Reshaping a minibinder against a luciferase domain-containing protein

The surface that the binder came to cover on its target, a luciferase domain-containing protein, was made of strands and loops in which charged side chains lay among aromatic and aliphatic ones.

The target sequence was: MSARNAQEKIREEVTKWSGVTVNIHRFGGIEFRLGRRELGHLHGDYQADIPFPIKVRDQLIAEGRAEPHHILPKSGWITFRFRKTSDIQPALELFRLSYELAIKSKVVASQQQVHS

The helical, 70-residue minibinder began as: MRLYRLSRRQRREIRRSVRERFAEDGIPDGVFDRLLERTYEFLEEQSVGEDWLEGADLLFDLLWEEEKAQ

Predicted structure:
């Protein structure tokens, strides 16, 4: 199952976010980065794999928003499978969370430099 | 209980893939070797089957992010 044009639609939205770049991911997919930090990637129109801290991953699974990663089910990676077009918005929300956590990490690092 | 072991060929292919994928990250050799060994251990503990190469790349990525956060 898939969602028609999910990869392109998600790419269009996510690349609007400040500092985000897109790179080729294996098997013809794409991945998004903030600097060298991967925010997540897409395997065509079929699924998104997104990395999170383990506590966040656990919460997302408990909320029914994501599945354990299809290869690494005990890690912070989650899998989100596309089955219909309405799945694009929930996937965008997961990428946004990954992005905001990455941004938060950079802000903390900058504040520590100011205080040292 | 761990049921799988990575072959010498699989380990070699993983090392090459990870070294290429993270070539621009500037990972010190000692750190790279340590994270690579941890990657092998996690893959075997999770009984990763057919997708061991992709699993390795993703797992190394998580471990490297944790290392950078130290």
């Amino acid at each position: 199952m898939s969602a028609r044009n999910a990869q392109e639609k998600i790419r269009e939205e996510v690349t609007k976010w400040s500092g985000v770049t897109v790179n080729i991911h294996r098997f013809g997919g794409i991945e998004f980065r903030l600097g060298r930090r991967e925010l997540g990637h897409l395997h065509g129109d079929y699924q998104a794999d997104i990395p999170f801290p383990i506590k966040v991953r656990d919460q997302l699974i408990a909320e029914g928003r994501a599945e354990p990663h299809h290869i690494l089910p005990k890690s912070g990676w989650i899998t989100f499978r596309f089955r219909k077009t309405s799945d694009i918005q929930p996937a965008l929300e997961l990428f946004r969370l990954s992005y905001e956590l990455a941004i938060k990490s950079k802000v903390v690092a900058s504040q520590q430099q100011v205080h040292s | 209980m761990r049921l799988y072991r990575l072959s010498r060929r699989q380990r070699r292919e993983i090392r090459r893939s990870v070294r290429e994928r993270f070539a621009e990250d500037g990972i010190p050799d000692g750190v790279f070797d340590r994270l690579l060994e941890r990657t092998y251990e996690f893959l075997e503990e999770q009984s990763v089957g057919e997708d061991w190469l992709e699993g390795a790349d993703l797992l190394f990525d998580l471990l490297w992010e944790e290392e950078k956060a130290q």

All structures and changes in binding described here were computed, and none was measured in a laboratory. Each mutant was built on the best design so far and compared with it. At first this was the starting design, which the model could not place reliably on the target.

The first mutant combined Gln46Glu in helix 2 with Leu58Gln/Leu62Glu in helix 3, positions with no assignable contacts as yet. Predicted affinity decreased, and the binder's placement remained uncertain. Replacing two leucines with polar residues may have removed useful hydrophobic surface, but the three changes could not be judged separately.

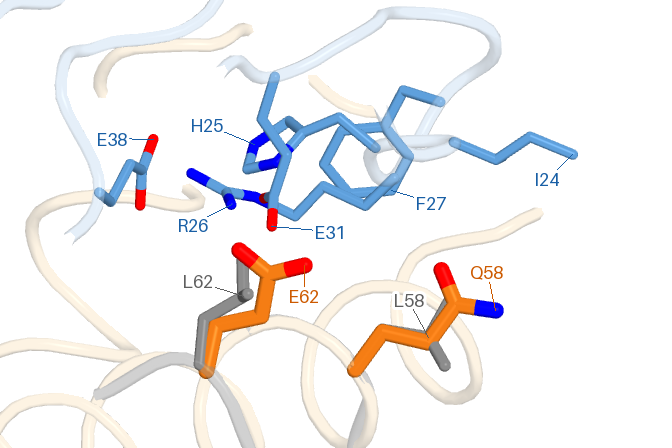
Leu58Gln/Leu62Glu near target Ile24, His25, Arg26, Phe27, Glu31 and Glu38, with the old binder overlaid on the new pose (old side chains gray, new ones orange, target residues blue). Here and below, any dashes link polar atoms that lie close in one sampled model; the discussion ignores those that don't recur across predictions.

Asp25Trp/Glu45Asp/Leu59Met changed one residue in each helix of the starting design, again with no prior contacts to go on. The predicted effect was positive, and all three changes were carried forward. The binder now took a defined position: Trp25 lay against target Arg36, Asp45 made a salt bridge and a backbone hydrogen bond with target Lys74, and Met59 rested on target Leu72. Any of these could have helped it settle.

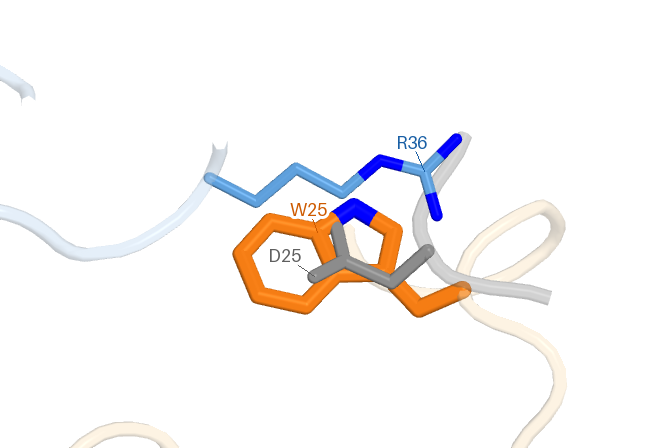
Asp25Trp beside target Arg36.

Leu53Val shortened a helix 3 residue that only grazed target Phe27. The modelled interaction got weaker. Val53 brushed target Arg26 instead, and binder Glu54 gained packing on that arginine, while binder Arg21 and Asp57 lost theirs on target Arg26 and Phe27, respectively. Valine suits helices less well than leucine and may have shifted its neighbours.

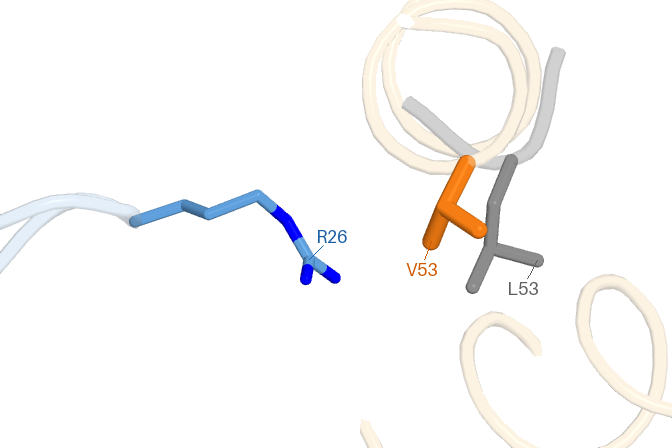
Leu53Val beside target Arg26.

Val48Tyr/Leu58Ala/Leu62Ala altered a loop valine that touched target Ile71 and two leucines that lay against target Trp77. Predicted affinity fell sharply, and the binder no longer had a reliable position. Alanine probably could not cover the tryptophan ring as leucine had, although the bulky tyrosine might also have interfered.

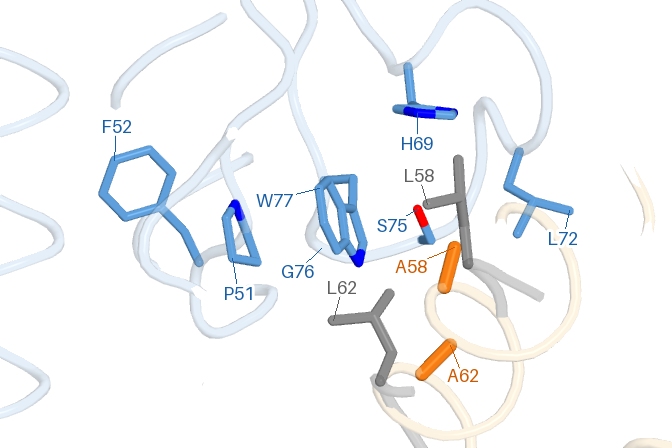
Leu58Ala/Leu62Ala with target residues including Pro51, Leu72 and Trp77.

Glu54Asp removed one methylene group from a helix 3 side chain that contacted target Phe27 and Ile71. The change was predicted to be severely damaging, leaving no dependable complex. Since the charge was the same, the likely loss was glutamate's reach toward those hydrophobic residues, or its greater preference for a helix.

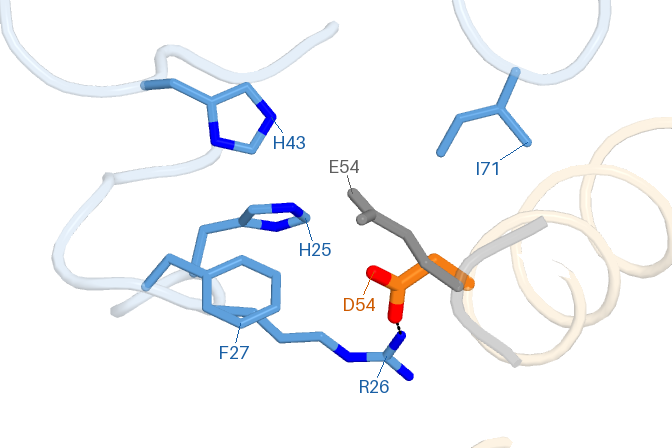
Glu54Asp among target His25, Arg26, Phe27, His43 and Ile71.

Glu24Asp/Glu54Asp paired that change with a shortening of binder Glu24, which had a backbone hydrogen bond with target Arg36. This mutant was also far less likely to bind, by the model, and its placement was unresolved. Glu54Asp had been enough for such a result alone, so little could be learned about position 24.

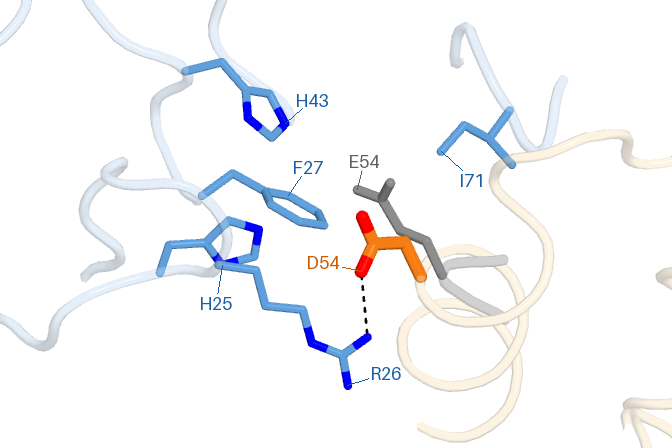
Glu54Asp in the double mutant, with target His25, Arg26, Phe27, His43 and Ile71.

Gly55Leu added a side chain where helix 3 lightly touched target Ile71 and Leu72. The predicted effect was strongly negative, and the defined binding mode disappeared. Although leucine matched those residues chemically, there was probably no room for it: glycine may have been what let the helix approach so closely.

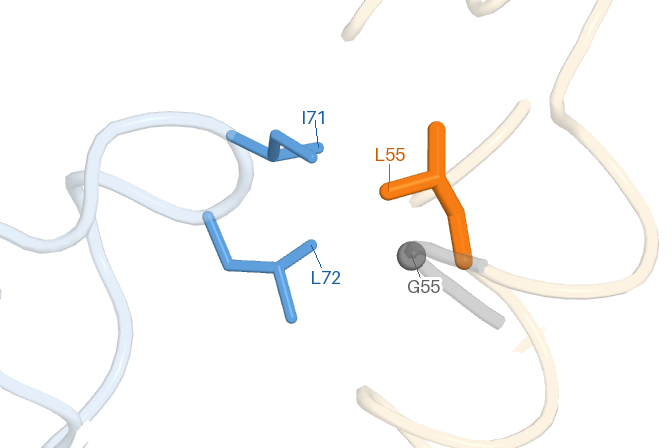
Gly55Leu facing target Ile71 and Leu72.

Asp57Glu lengthened a helix 3 residue that formed a salt bridge with target Arg26 and leaned on target Phe27. Predicted affinity decreased. Glu57 kept the bridge but not the Phe27 contact, and binder Ser17 and Arg21 lost their hydrogen bond and packing with Arg26. The extra length seemed to disturb this cluster more than a new salt bridge from binder Glu65 to target Arg37 could repay.

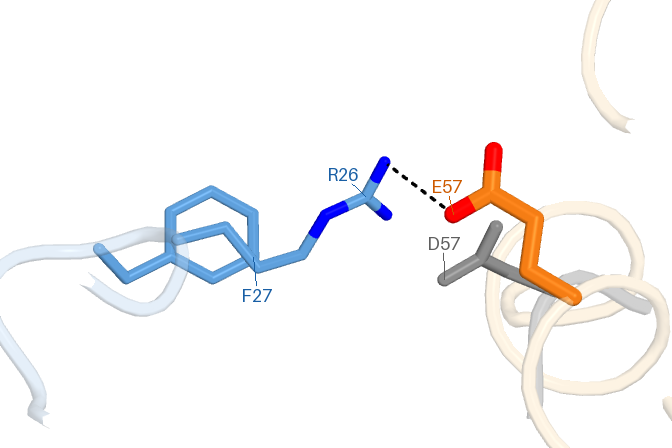
Asp57Glu beside target Arg26 and Phe27.

Gln46Glu was next made alone. The glutamine lay against target Leu72 and Lys74 and hydrogen bonded to the Lys74 backbone. The change was predicted to be advantageous and joined the best design so far. Glu46 preserved those contacts and added target Pro73, though binder Asp45 lost its salt bridge to Lys74. A negative side chain of nearly the same shape plausibly suited this lysine-bearing loop. In hindsight, the leucine changes looked the likelier problem in the first mutant.

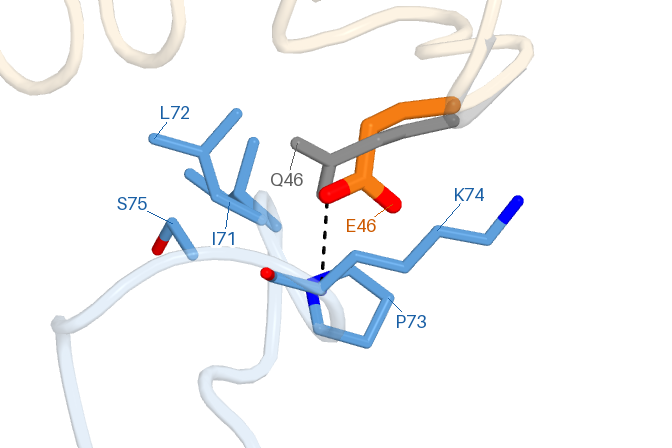
Gln46Glu along the target loop from Ile71 to Ser75.

Trp25Asp/Asp45Glu/Met59Lys replaced the tryptophan on target Arg36, an aspartate now only skimming target Lys74, and the methionine on target Leu72. The modelled interaction got much weaker, with no trustworthy placement. Putting a charged lysine against a leucine was a plausible cause, but this mutant alone could not show it.

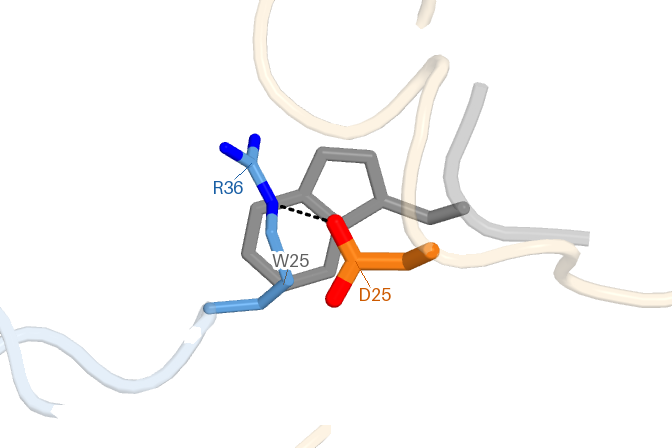
Trp25Asp in the triple mutant, beside target Arg36.

Ser17Ala/Met59Lys changed the same methionine on target Leu72, together with a helix 1 serine that hydrogen bonded to target Arg26. Predicted affinity again dropped steeply, and the model could not settle on a complex. Suspicion grew around the shared lysine, although the lost hydroxyl remained an alternative explanation.

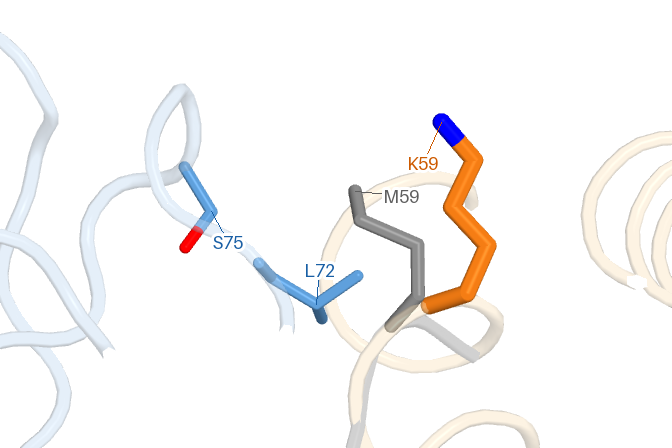
Met59Lys near target Leu72 and Ser75.

Ser17Ala/Trp25Asp replaced both the serine bonded to target Arg26 and the tryptophan lying on target Arg36. Predicted affinity increased, and both changes were kept. Ala17 had no consistent target contact, but Asp25 stayed against Arg36 and added a salt bridge. Binder Glu24 traded its backbone hydrogen bond with Arg36 for a salt bridge, and binder Arg21 gained a backbone hydrogen bond there. Acidic partners appeared to suit this arginine, though neither change was tested alone. The result also pointed to Met59Lys as the likely cause of the previous two losses.

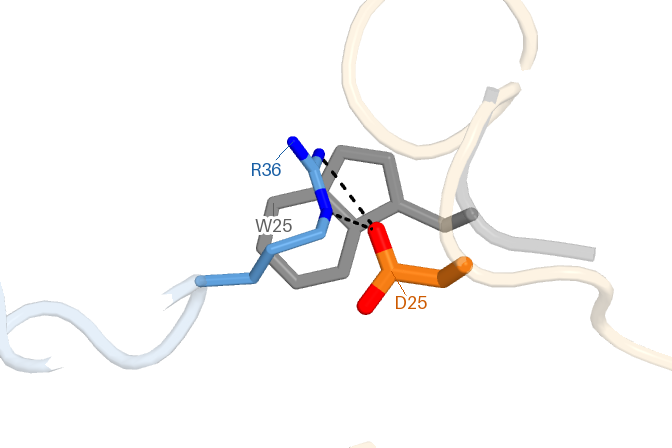
Trp25Asp in the double mutant, beside target Arg36.

Arg21Phe/Glu41Arg/Asp57Glu followed. Binder Arg21 lay against target Arg26 despite their like charges, bonded with target Arg36 and formed a salt bridge with target Glu38. Binder Glu41 had no regular partner, while Asp57 engaged target Arg26 and Phe27. The predicted effect was negative. Phe21 retained the packing and backbone bond, Glu57 kept both contacts, and Arg41 found no steady partner. Losing the Glu38 bridge may have outweighed relief from repulsion, but Asp57Glu had already been unfavourable alone.

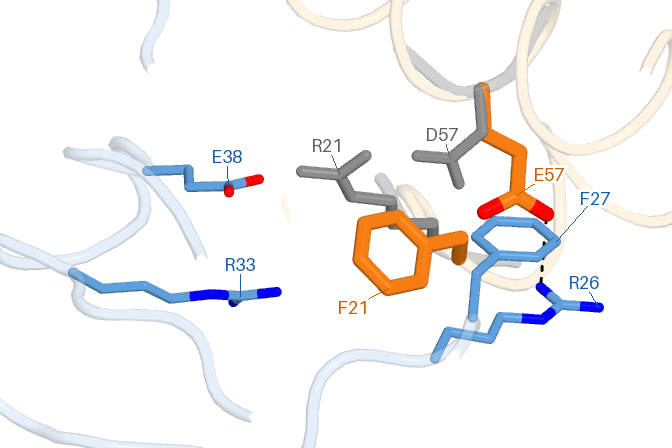
Arg21Phe/Asp57Glu with target Arg26, Phe27, Arg33 and Glu38.

Arg21Tyr/Asp57Leu exchanged the residues that bridged to target Glu38 and Arg26. By the model, this mutant was less likely to bind. Tyr21 hydrogen bonded to target Glu31 and Arg33, and Leu57 sat against target Arg26 and Phe27. These neutral contacts apparently did not make up for the lost charge pairs.

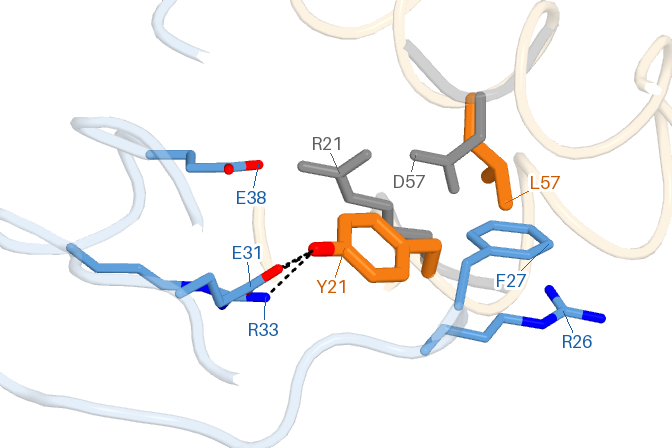
Arg21Tyr/Asp57Leu with target Arg26, Phe27, Glu31, Arg33 and Glu38.

Glu24Asp/Leu43Lys/Leu58Phe altered a salt bridge partner of target Arg36, a helix 2 leucine in faint contact with target Leu72, and a leucine on target Trp77. It was predicted to be highly damaging, and no reliable contacts remained to explain why. A shorter acid, a charge near Leu72 or a ring crowding Trp77 could each have contributed.

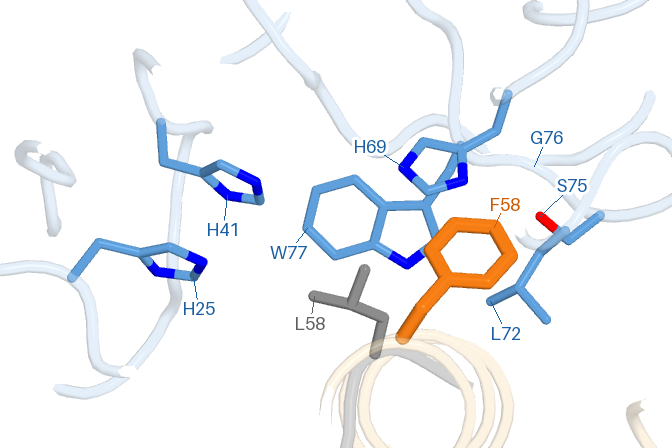
Leu58Phe overlaid on the earlier design's pose, with target residues including His41, His69, Leu72 and Trp77.

Arg21Lys/Glu24Asn/Glu46Leu changed the salt bridge partners of target Glu38 and Arg36, along with the glutamate bonded to the target Lys74 backbone. The modelled interaction became far weaker, and the binder's position was uncertain. Asparagine lacks the charge for a salt bridge and the leucine side chain cannot hydrogen bond, so several polar contacts may have failed together.

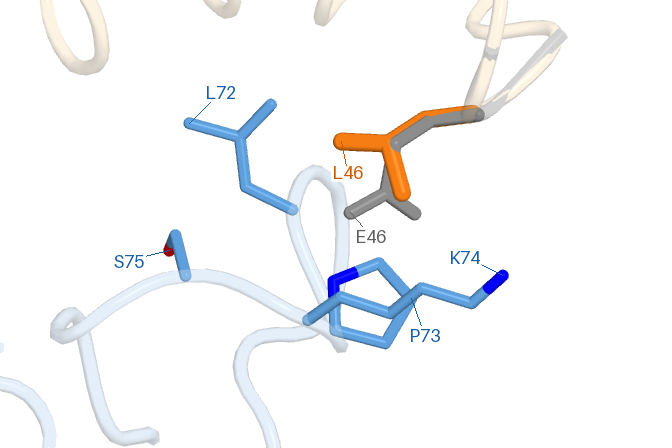
Glu46Leu overlaid on the earlier design's pose, with target Leu72, Pro73, Lys74 and Ser75.

The best design overall was therefore the one produced by Ser17Ala/Trp25Asp. With position 25 back to its original aspartate, it differed from the start by Ser17Ala/Glu45Asp/Gln46Glu/Leu59Met. Its predicted affinity was far higher than the starting design's, and its interface was modelled with confidence.

Its sequence was: MRLYRLSRRQRREIRRAVRERFAEDGIPDGVFDRLLERTYEFLEDESVGEDWLEGADLMFDLLWEEEKAQ

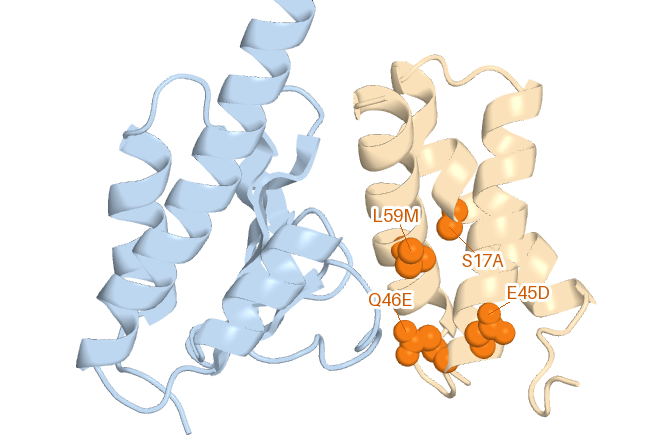
The whole final complex, with the target pale blue, the binder pale orange and side chains that differ from the start as orange spheres.

Against this target, the predictions favoured a closely fitted hydrophobic centre built mainly from helix 3. Binder Leu58 and Leu62 covered target Trp77, binder Met59 and Phe42 met target Leu72, and binder Val48 and Asp51 touched target Ile71. Single changes supported a glutamate at binder position 54, long enough to reach target Phe27 and Ile71, as well as glycine over leucine at 55 and leucine over valine at 53.

Around that centre, they favoured acidic binder residues facing the target's basic ones: Glu24 and Asp25 at Arg36, the short Asp57 at Arg26, Glu65 at Arg37, and Glu46 at the Lys74 backbone. Binder Arg21 supplied the opposite pairing with target Glu38. The predictions went against shortening position 54, adding bulk at 55 or lengthening 57. Less directly, through combined changes, they also went against lysine at 59, replacing the leucines on target Trp77, and trading salt bridges for neutral contacts.